User: The target is a DUF1579 domain-containing protein from a Gemmatimonadota bacterium, possibly just one domain of it, and the binder is a nanobody.

Target: MAQDHGAMPDVSGEWEMSVEGGFGMLELTVDGYNISGFITLGDHGRLAVHSAKFDGHELYFEMSMEEVTLVFRGRVNGDEYVGEISGPHEMPNMVFTAKRTSR

Starting nanobody: QVQLQESGGGLVQAGGSLRLSCAASGYSISSFHMGWYRQAPGKEREFVAAIIGPDRIQYADSVKGRFTISRDNAKNTVYLQMNSLKPEDTAVYYCAAVPFSDLTTIYWGQGTQVTVSS

The two are predicted to dock like this:
């Protein structure tokens, strides 16, 4: 049985993202165990994230557009979020970094 | 839309070398992740090499140490230097481009045949 200790960090806020060759913004809202939000990446405007999960160390979420899904998986340490993006192209995963700029 | 045209394929004996070129038009390759893939008869297309972002290079394990990817932004061209070729490298080689601004899109070239004889 998991206990709520009240000091557990969450991932809510605005995160400035750097992806190899590009820049973006990730906005996350945490409501209990539910994580929702939006990502703005490149020229695609603001898109909803889905399937978001955070276990206290690893943050996972997905972004879909026109039947294509990008998977973001990385580790959160304070206001830093570093990970990789995978997609359907069998291209090697893209590295991203993100820094929280507001809560 | 970026258009990609491969050249430099051909027939070569095992142990030999070839240099493939991928000339791009329509857009500057400096805004794309650039890669090479290959497809042998009866097999799925497979990753060979990529320049991710401006300068991060990755290779498939099967070609590491033998193949070198490079780009020349002024000529809008990506290269694949293939050394120590093996019969197993026989395939159609495809250039690919993924825009920095749209990771969901990939553009393919027409392909160039590489045949390595024993």
């Amino acid at each position: 049985m998991a206990q709520d200790h009240g000091a557990m960090p969450d991932v809510s806020g605005e995160w400035e993202m750097s992806v190899e060759g590009g820049f973006g913004m990730l906005e996350l809202t945490v409501d209990g165990y539910n994580i929702s939000g939006f990502i703005t990446l490149g020229d695609h405007g603001r898109l909803a994230v889905h399937s978001a999960k955070f276990d206290g160390h690893e943050l996972y979420f997905e972004m879909s557009m026109e039947e294509v899904t990008l998977v973001f998986r990385g580790r959160v340490n304070g206001d830093e979020y570093v990970g990789e993006i995978s997609g359907p192209h069998e291209m090697p995963n893209m590295v991203f970094t993100a820094k929280r700029t507001s809560r | 839309q970026v258009q990609l045209q491969e050249s430099g394929g051909g027939l070569v004996q095992a142990g030999g070398s070839l240099r493939l070129s991928c000339a791009a038009s329509g857009y500057s390759i400096s805004s794309f992740h650039m890669g090479w893939y290959r497809q042998a008869p009866g097999k799925e297309r497979e990753f060979v090499a990529a320049i991710i972002g401006p300068d991060r290079i990755q290779y498939a394990d099967s070609v590491k140490g033998r193949f070198t990817i490079s780009r020349d932004n002024a000529k809008n061209t990506v290269y694949l230097q293939m050394n120590s070729l093996k019969p197993e490298d026989t395939a159609v080689y495809y250039c690919a481009a993924v825009p920095f601004s749209d990771l969901t899109t990939i553009y393919w070239g027409q392909g160039t045949q590489v045949t390595v004889s024993s």

What is the site like?

Model: It combines strands bearing hydrophobic residues, such as V19, V68, L70 and M94, with loops that include E20, G21 and the stretch from P88 to N93. Numbering is sequential along each chain, with no antibody scheme. Every structure and binding outcome here comes from computation, not experiment. Each trial is compared with the template, the best design so far.

User: What does H33→F do in the nanobody's CDR1?

Model: It underperforms badly in silico. H33 rests against target E20 and M94, while the variant has no reliable pose. The polar ring may suit a neighbouring carboxylate better than a phenyl does.

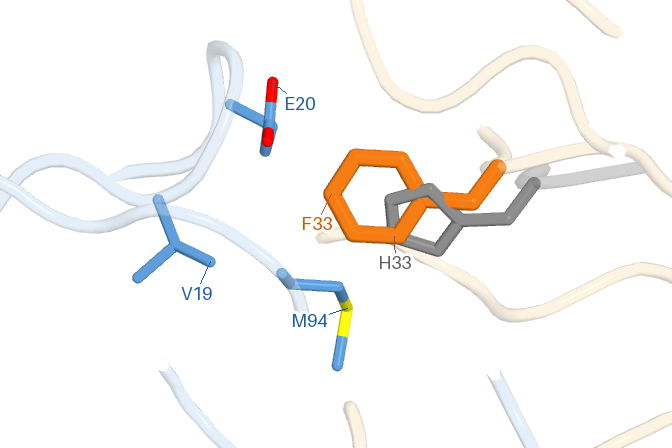
H33→F beside target V19, E20 and M94, with the old side chain gray, the new one orange and the target blue. Dashes in these pictures mark polar contacts in a single prediction; the discussion ignores those that don't recur across predictions.

User: And P54→D in CDR2 with F100→N in CDR3?

Model: Predicted binding is greatly reduced. P54 grazes target G21 and F100 lies against it. With both turned polar, no dependable pose emerges, and either could be responsible.

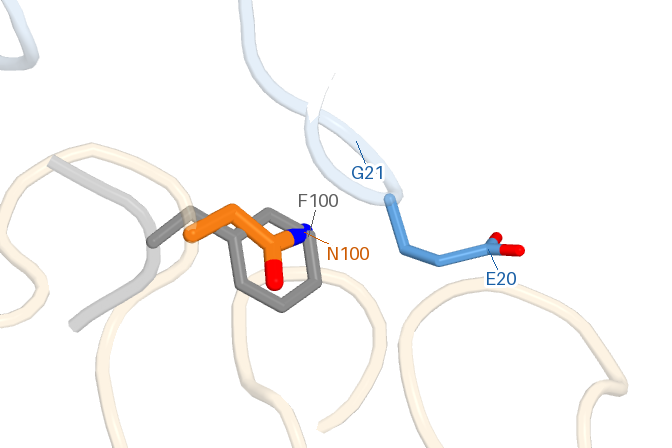
F100→N near target E20 and G21.

User: How about D102→T in CDR3?

Model: The modelled interaction gets much weaker. Threonine still touches target H44 but loses aspartate's hydrogen bond to it, suggesting that bond matters. Framework Y37 also loses its bond to the target's H89 backbone.

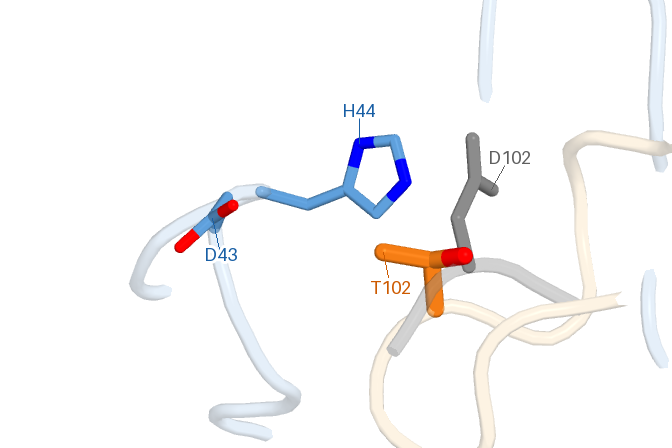
D102→T near target D43 and H44.

User: What about P54→N with Q58→I, both in CDR2?

Model: The pair underperforms in silico. N54 finds no lasting partner, and I58 meets target P92 just as glutamine does. Such similar contacts leave the decline unexplained.

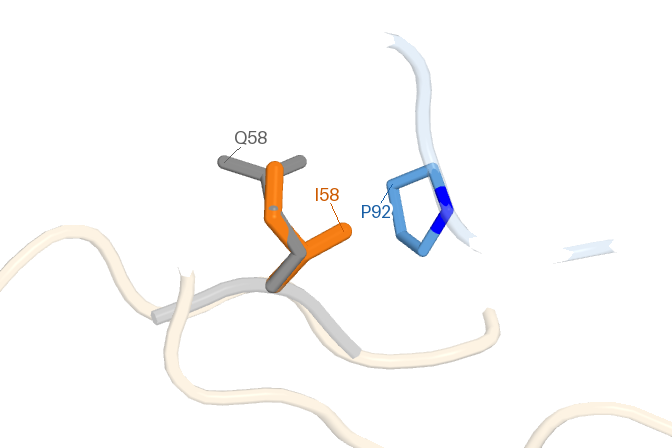
Q58→I beside target P92.

User: And I52→R, also in CDR2?

Model: Predicted binding drops steeply. I52 fits against target E20 and P92. Arginine could in principle pair with E20, but the complex has no convincing pose, perhaps because this spot needs a compact nonpolar group.

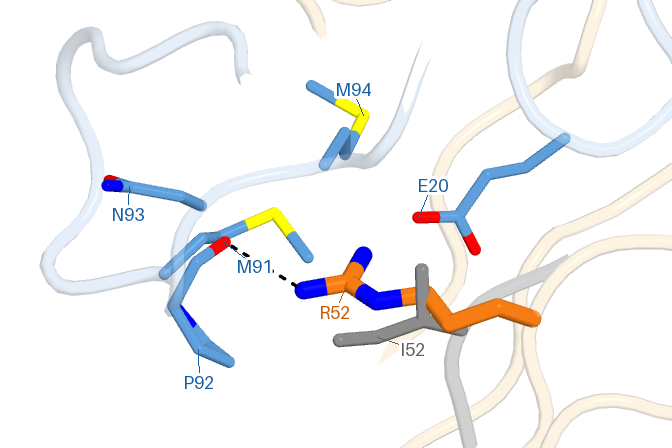
I52→R among target E20, M91, P92, N93 and M94.

User: What happens with T104→M and I106→W in CDR3?

Model: This variant outperforms in silico and becomes the template. T104 touches target V68 and L70; methionine adds H44, L47, M63 and M65, though a backbone bond to H89 goes. Tryptophan extends isoleucine's H89 contact to P88 and M91. Nearby, binder T105 gains a hydrogen bond to target H44, while S101 loses its bonds to target D43. Burying more nonpolar surface probably helps, but the credit cannot be divided.

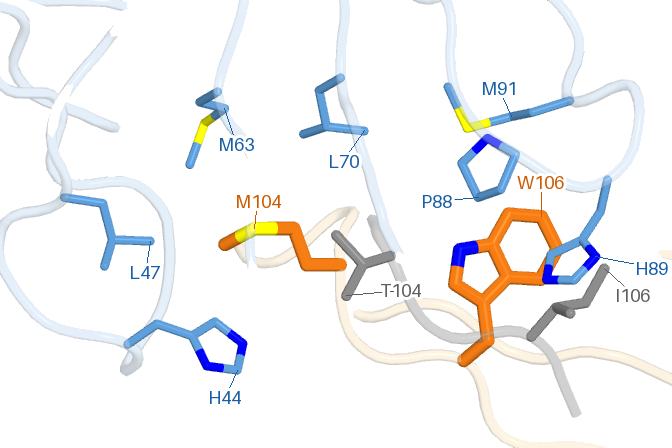
T104→M and I106→W with target H44, L47, M63, L70, P88, H89 and M91.

User: Next, D102→Y with W106→V?

Model: The modelled interaction gets weaker. Tyrosine touches target D43, H44 and M65 but lacks the hydrogen bond to H44. Valine keeps H89 and gives up P88 and M91. Either loss could count.

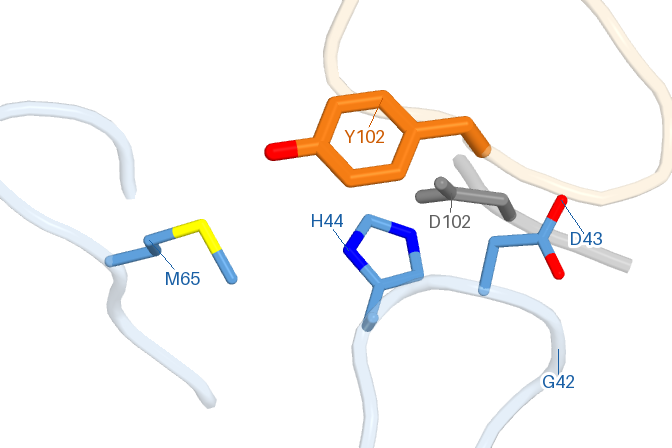
D102→Y near target G42, D43, H44 and M65.

User: What does L103→F do in CDR3?

Model: Predicted binding is sharply reduced. Phenylalanine keeps leucine's contacts with target L70, I85 and M94 and adds V19. The contacts don't explain the result, though a rigid ring may fit this hollow poorly.

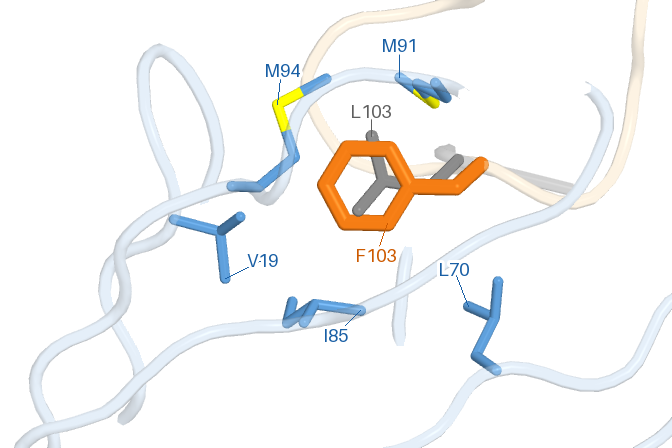
L103→F among target V19, L70, I85, M91 and M94.

User: And R56→K in CDR2?

Model: It underperforms by a wide margin in silico. Lysine preserves the salt bridge to target E20 but not the hydrogen bond to the N93 backbone. Arginine's broad guanidinium group can serve both partners, so charge alone seems insufficient.

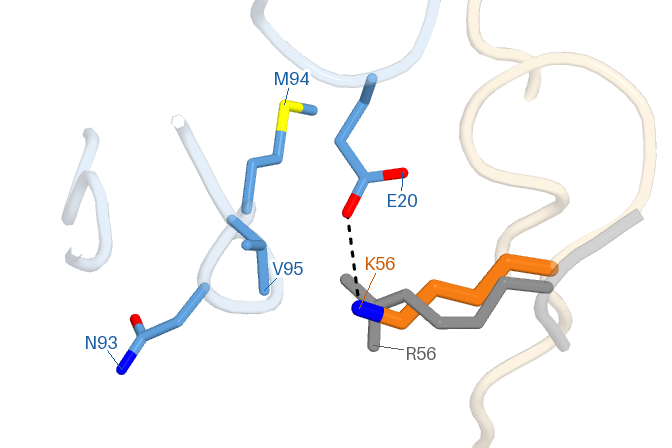
R56→K near target E20, N93, M94 and V95.

User: How do F100→L and D102→G fare together?

Model: The modelled interaction gets far weaker, with no trustworthy pose. In the template, F100 covers target G21 and D102 bonds to target H44. Glycine cannot make that side-chain bond and may loosen the loop, but its effect isn't isolated.

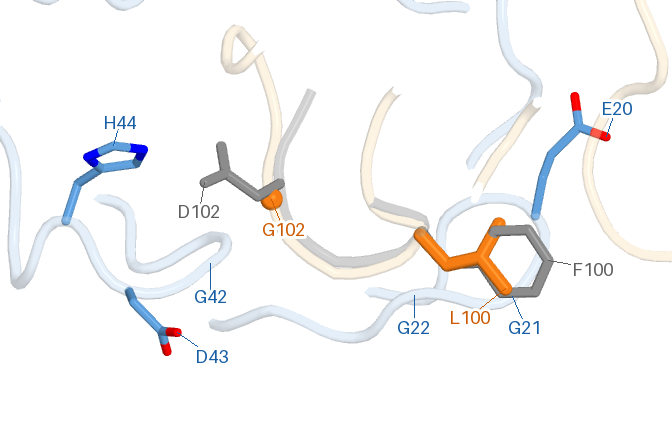
D102→G and F100→L, overlaid on the template's pose, with target E20, G21, G22, G42, D43 and H44.

User: And V98→L with F100→L, both in CDR3?

Model: Predicted binding is improved, and this becomes the template. L98 just reaches target M91 and M94, where valine has no stable contact by this stage. L100 still covers target G21, while binder L103 eases away from target L70 and I85. These small shifts hardly explain the gain, but leucine at 100 is evidently acceptable here, which casts suspicion on the glycine in the previous trial.

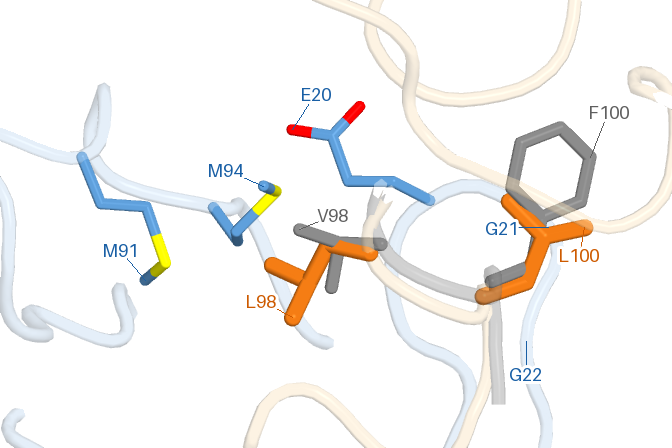
F100→L and V98→L with target E20, G21, G22, M91 and M94.

User: What about L103→P?

Model: It underperforms severely in silico. Leucine now only brushes target V19, L70 and I85, whereas proline presses on L41, L70 and M94. However, binder W106 loses target P88, so proline's constrained backbone may distort the loop.

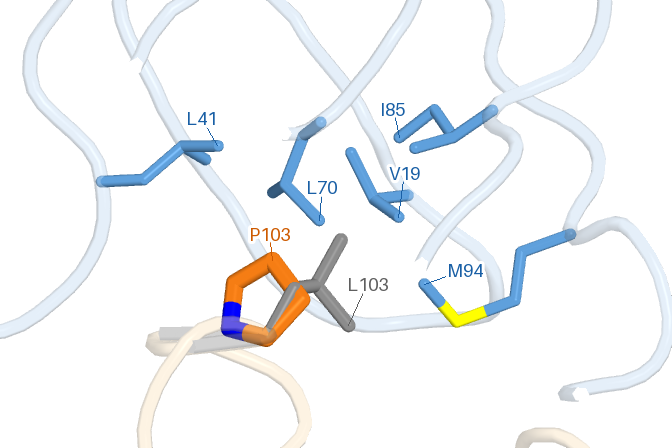
L103→P among target V19, L41, L70, I85 and M94.

User: And R56→Q with L103→Y?

Model: Predicted binding falls a long way. Neutral glutamine scarcely reaches target E20, losing both the salt bridge and the N93 bond. Tyrosine bonds to the target's V19 backbone and touches V19, L41 and M94. Given the earlier trials at both positions, either substitution could hurt.

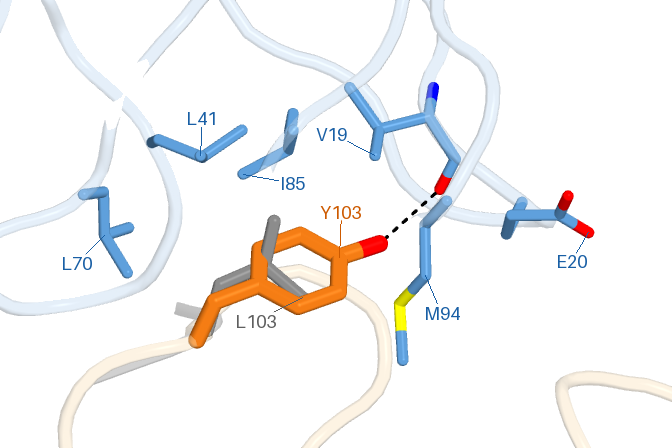
L103→Y among target V19, E20, L41, L70, I85 and M94.

User: What does M104→I do?

Model: The modelled interaction gets stronger, making this the template. Isoleucine keeps target H44, M63 and V68 while releasing L47, M65 and L70. Contact breadth therefore doesn't explain the gain; a branched, less flexible hydrophobic side chain may simply seat better.

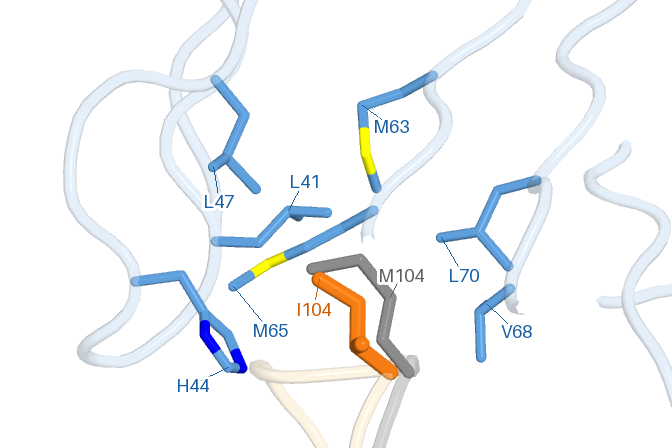
M104→I with target L41, H44, L47, M63, M65, V68 and L70.

User: How about H33→F with S101→W in CDR3?

Model: The pair heavily underperforms in silico. F33 trades target E20 and M94 for M91 and P92. W101 retains the backbone bond to target G42 but loses serine's hydrogen bond to the F23 backbone. H33→F also does poorly alone in the starting design, so tryptophan's share is unclear.

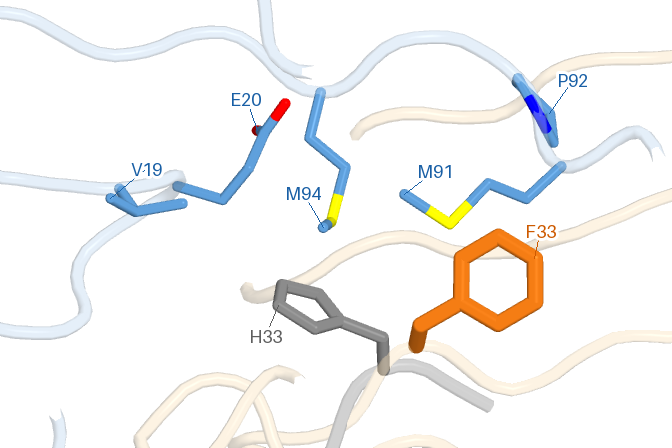
H33→F near target V19, E20, M91, P92 and M94.

User: And S101→G with L103→Y?

Model: Predicted binding is much reduced. Glycine likewise keeps the bond to target G42 and loses the one to F23. Leucine at 103 touches target V19; tyrosine adds L41, M94 and a bond to V19's backbone. The missing serine hydroxyl, the bulky ring or both may be at fault.

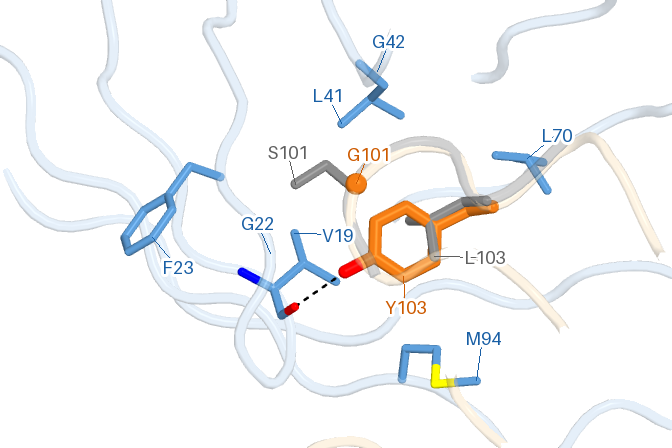
L103→Y and S101→G with target V19, G22, F23, L41, G42, L70 and M94.

User: What happens with Q58→K and W106→A?

Model: The modelled interaction weakens greatly. Lysine still meets target P92, but alanine keeps only H89 of tryptophan's partners, abandoning P88 and M91. That echoes valine at 106, although neither is tested alone.

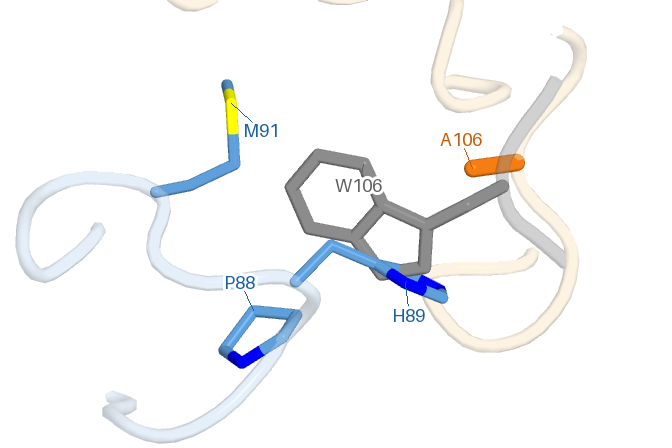
W106→A beside target P88, H89 and M91.

User: And H33→R with I52→A?

Model: This variant seriously underperforms in silico and has no credible pose. Both original residues contact target E20 and M94, and I52 also meets P92. Lengthening one and shortening the other may spoil their shared fit.

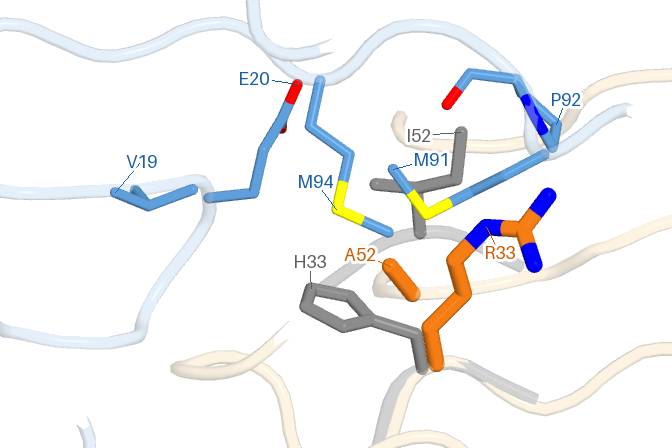
H33→R and I52→A, overlaid on the template's pose, with target V19, E20, M91, P92 and M94.

User: What about L103→D?

Model: Predicted binding is drastically reduced, and no placement is reliable. Leucine sits against target V19 in largely nonpolar surroundings, where burying a carboxylate is probably costly.

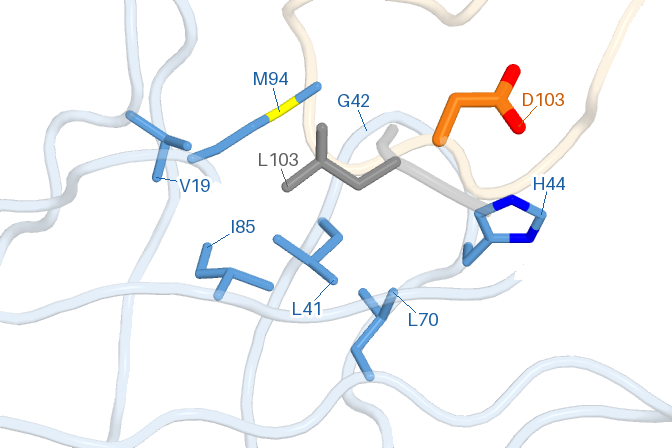
L103→D, overlaid on the template's pose, with target V19, L41, G42, H44, L70, I85 and M94.

User: Which design comes out best overall?

Model: The template from the M104→I trial, which carries V98→L, F100→L, T104→I and I106→W relative to the start. Its predicted binding is greatly improved, and its interface is modelled with confidence.

Final nanobody: QVQLQESGGGLVQAGGSLRLSCAASGYSISSFHMGWYRQAPGKEREFVAAIIGPDRIQYADSVKGRFTISRDNAKNTVYLQMNSLKPEDTAVYYCAALPLSDLITWYWGQGTQVTVSS

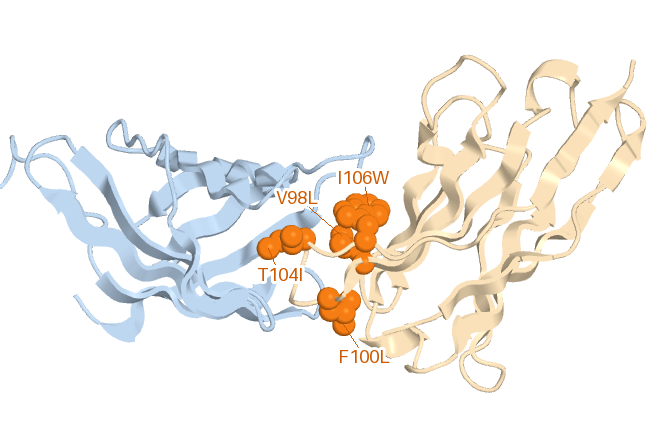
The whole final complex, with the target pale blue, the binder pale orange and side chains that differ from the start as orange spheres.

User: So what does this target want from a binder?

Model: The predictions favor nonpolar CDR3 side chains of the right shape: isoleucine at 104 against target H44, M63 and V68, and leucine at 103 by target V19. They also favor tryptophan at 106 across the target's P88 to M91 loop and leucines at 98 and 100, though these gains come from paired substitutions.

Around them, the predictions favor keeping specific polar links: binder R56 to target E20 and N93, D102 to target H44, and probably S101 to the target's F23 backbone. Binder H33 and I52 cover target E20 and M94, while framework Y37, F47 and W108 meet the target's H89 to P92 stretch, a role no trial tests directly.

The substitutions to avoid, by these predictions, put an aromatic, proline or negative charge at 103, phenylalanine at 33 or arginine at 52, sacrifice the hydrogen bonds at 56 or 102, or probably shrink 106. Extra contacts alone do not ensure stronger predicted binding.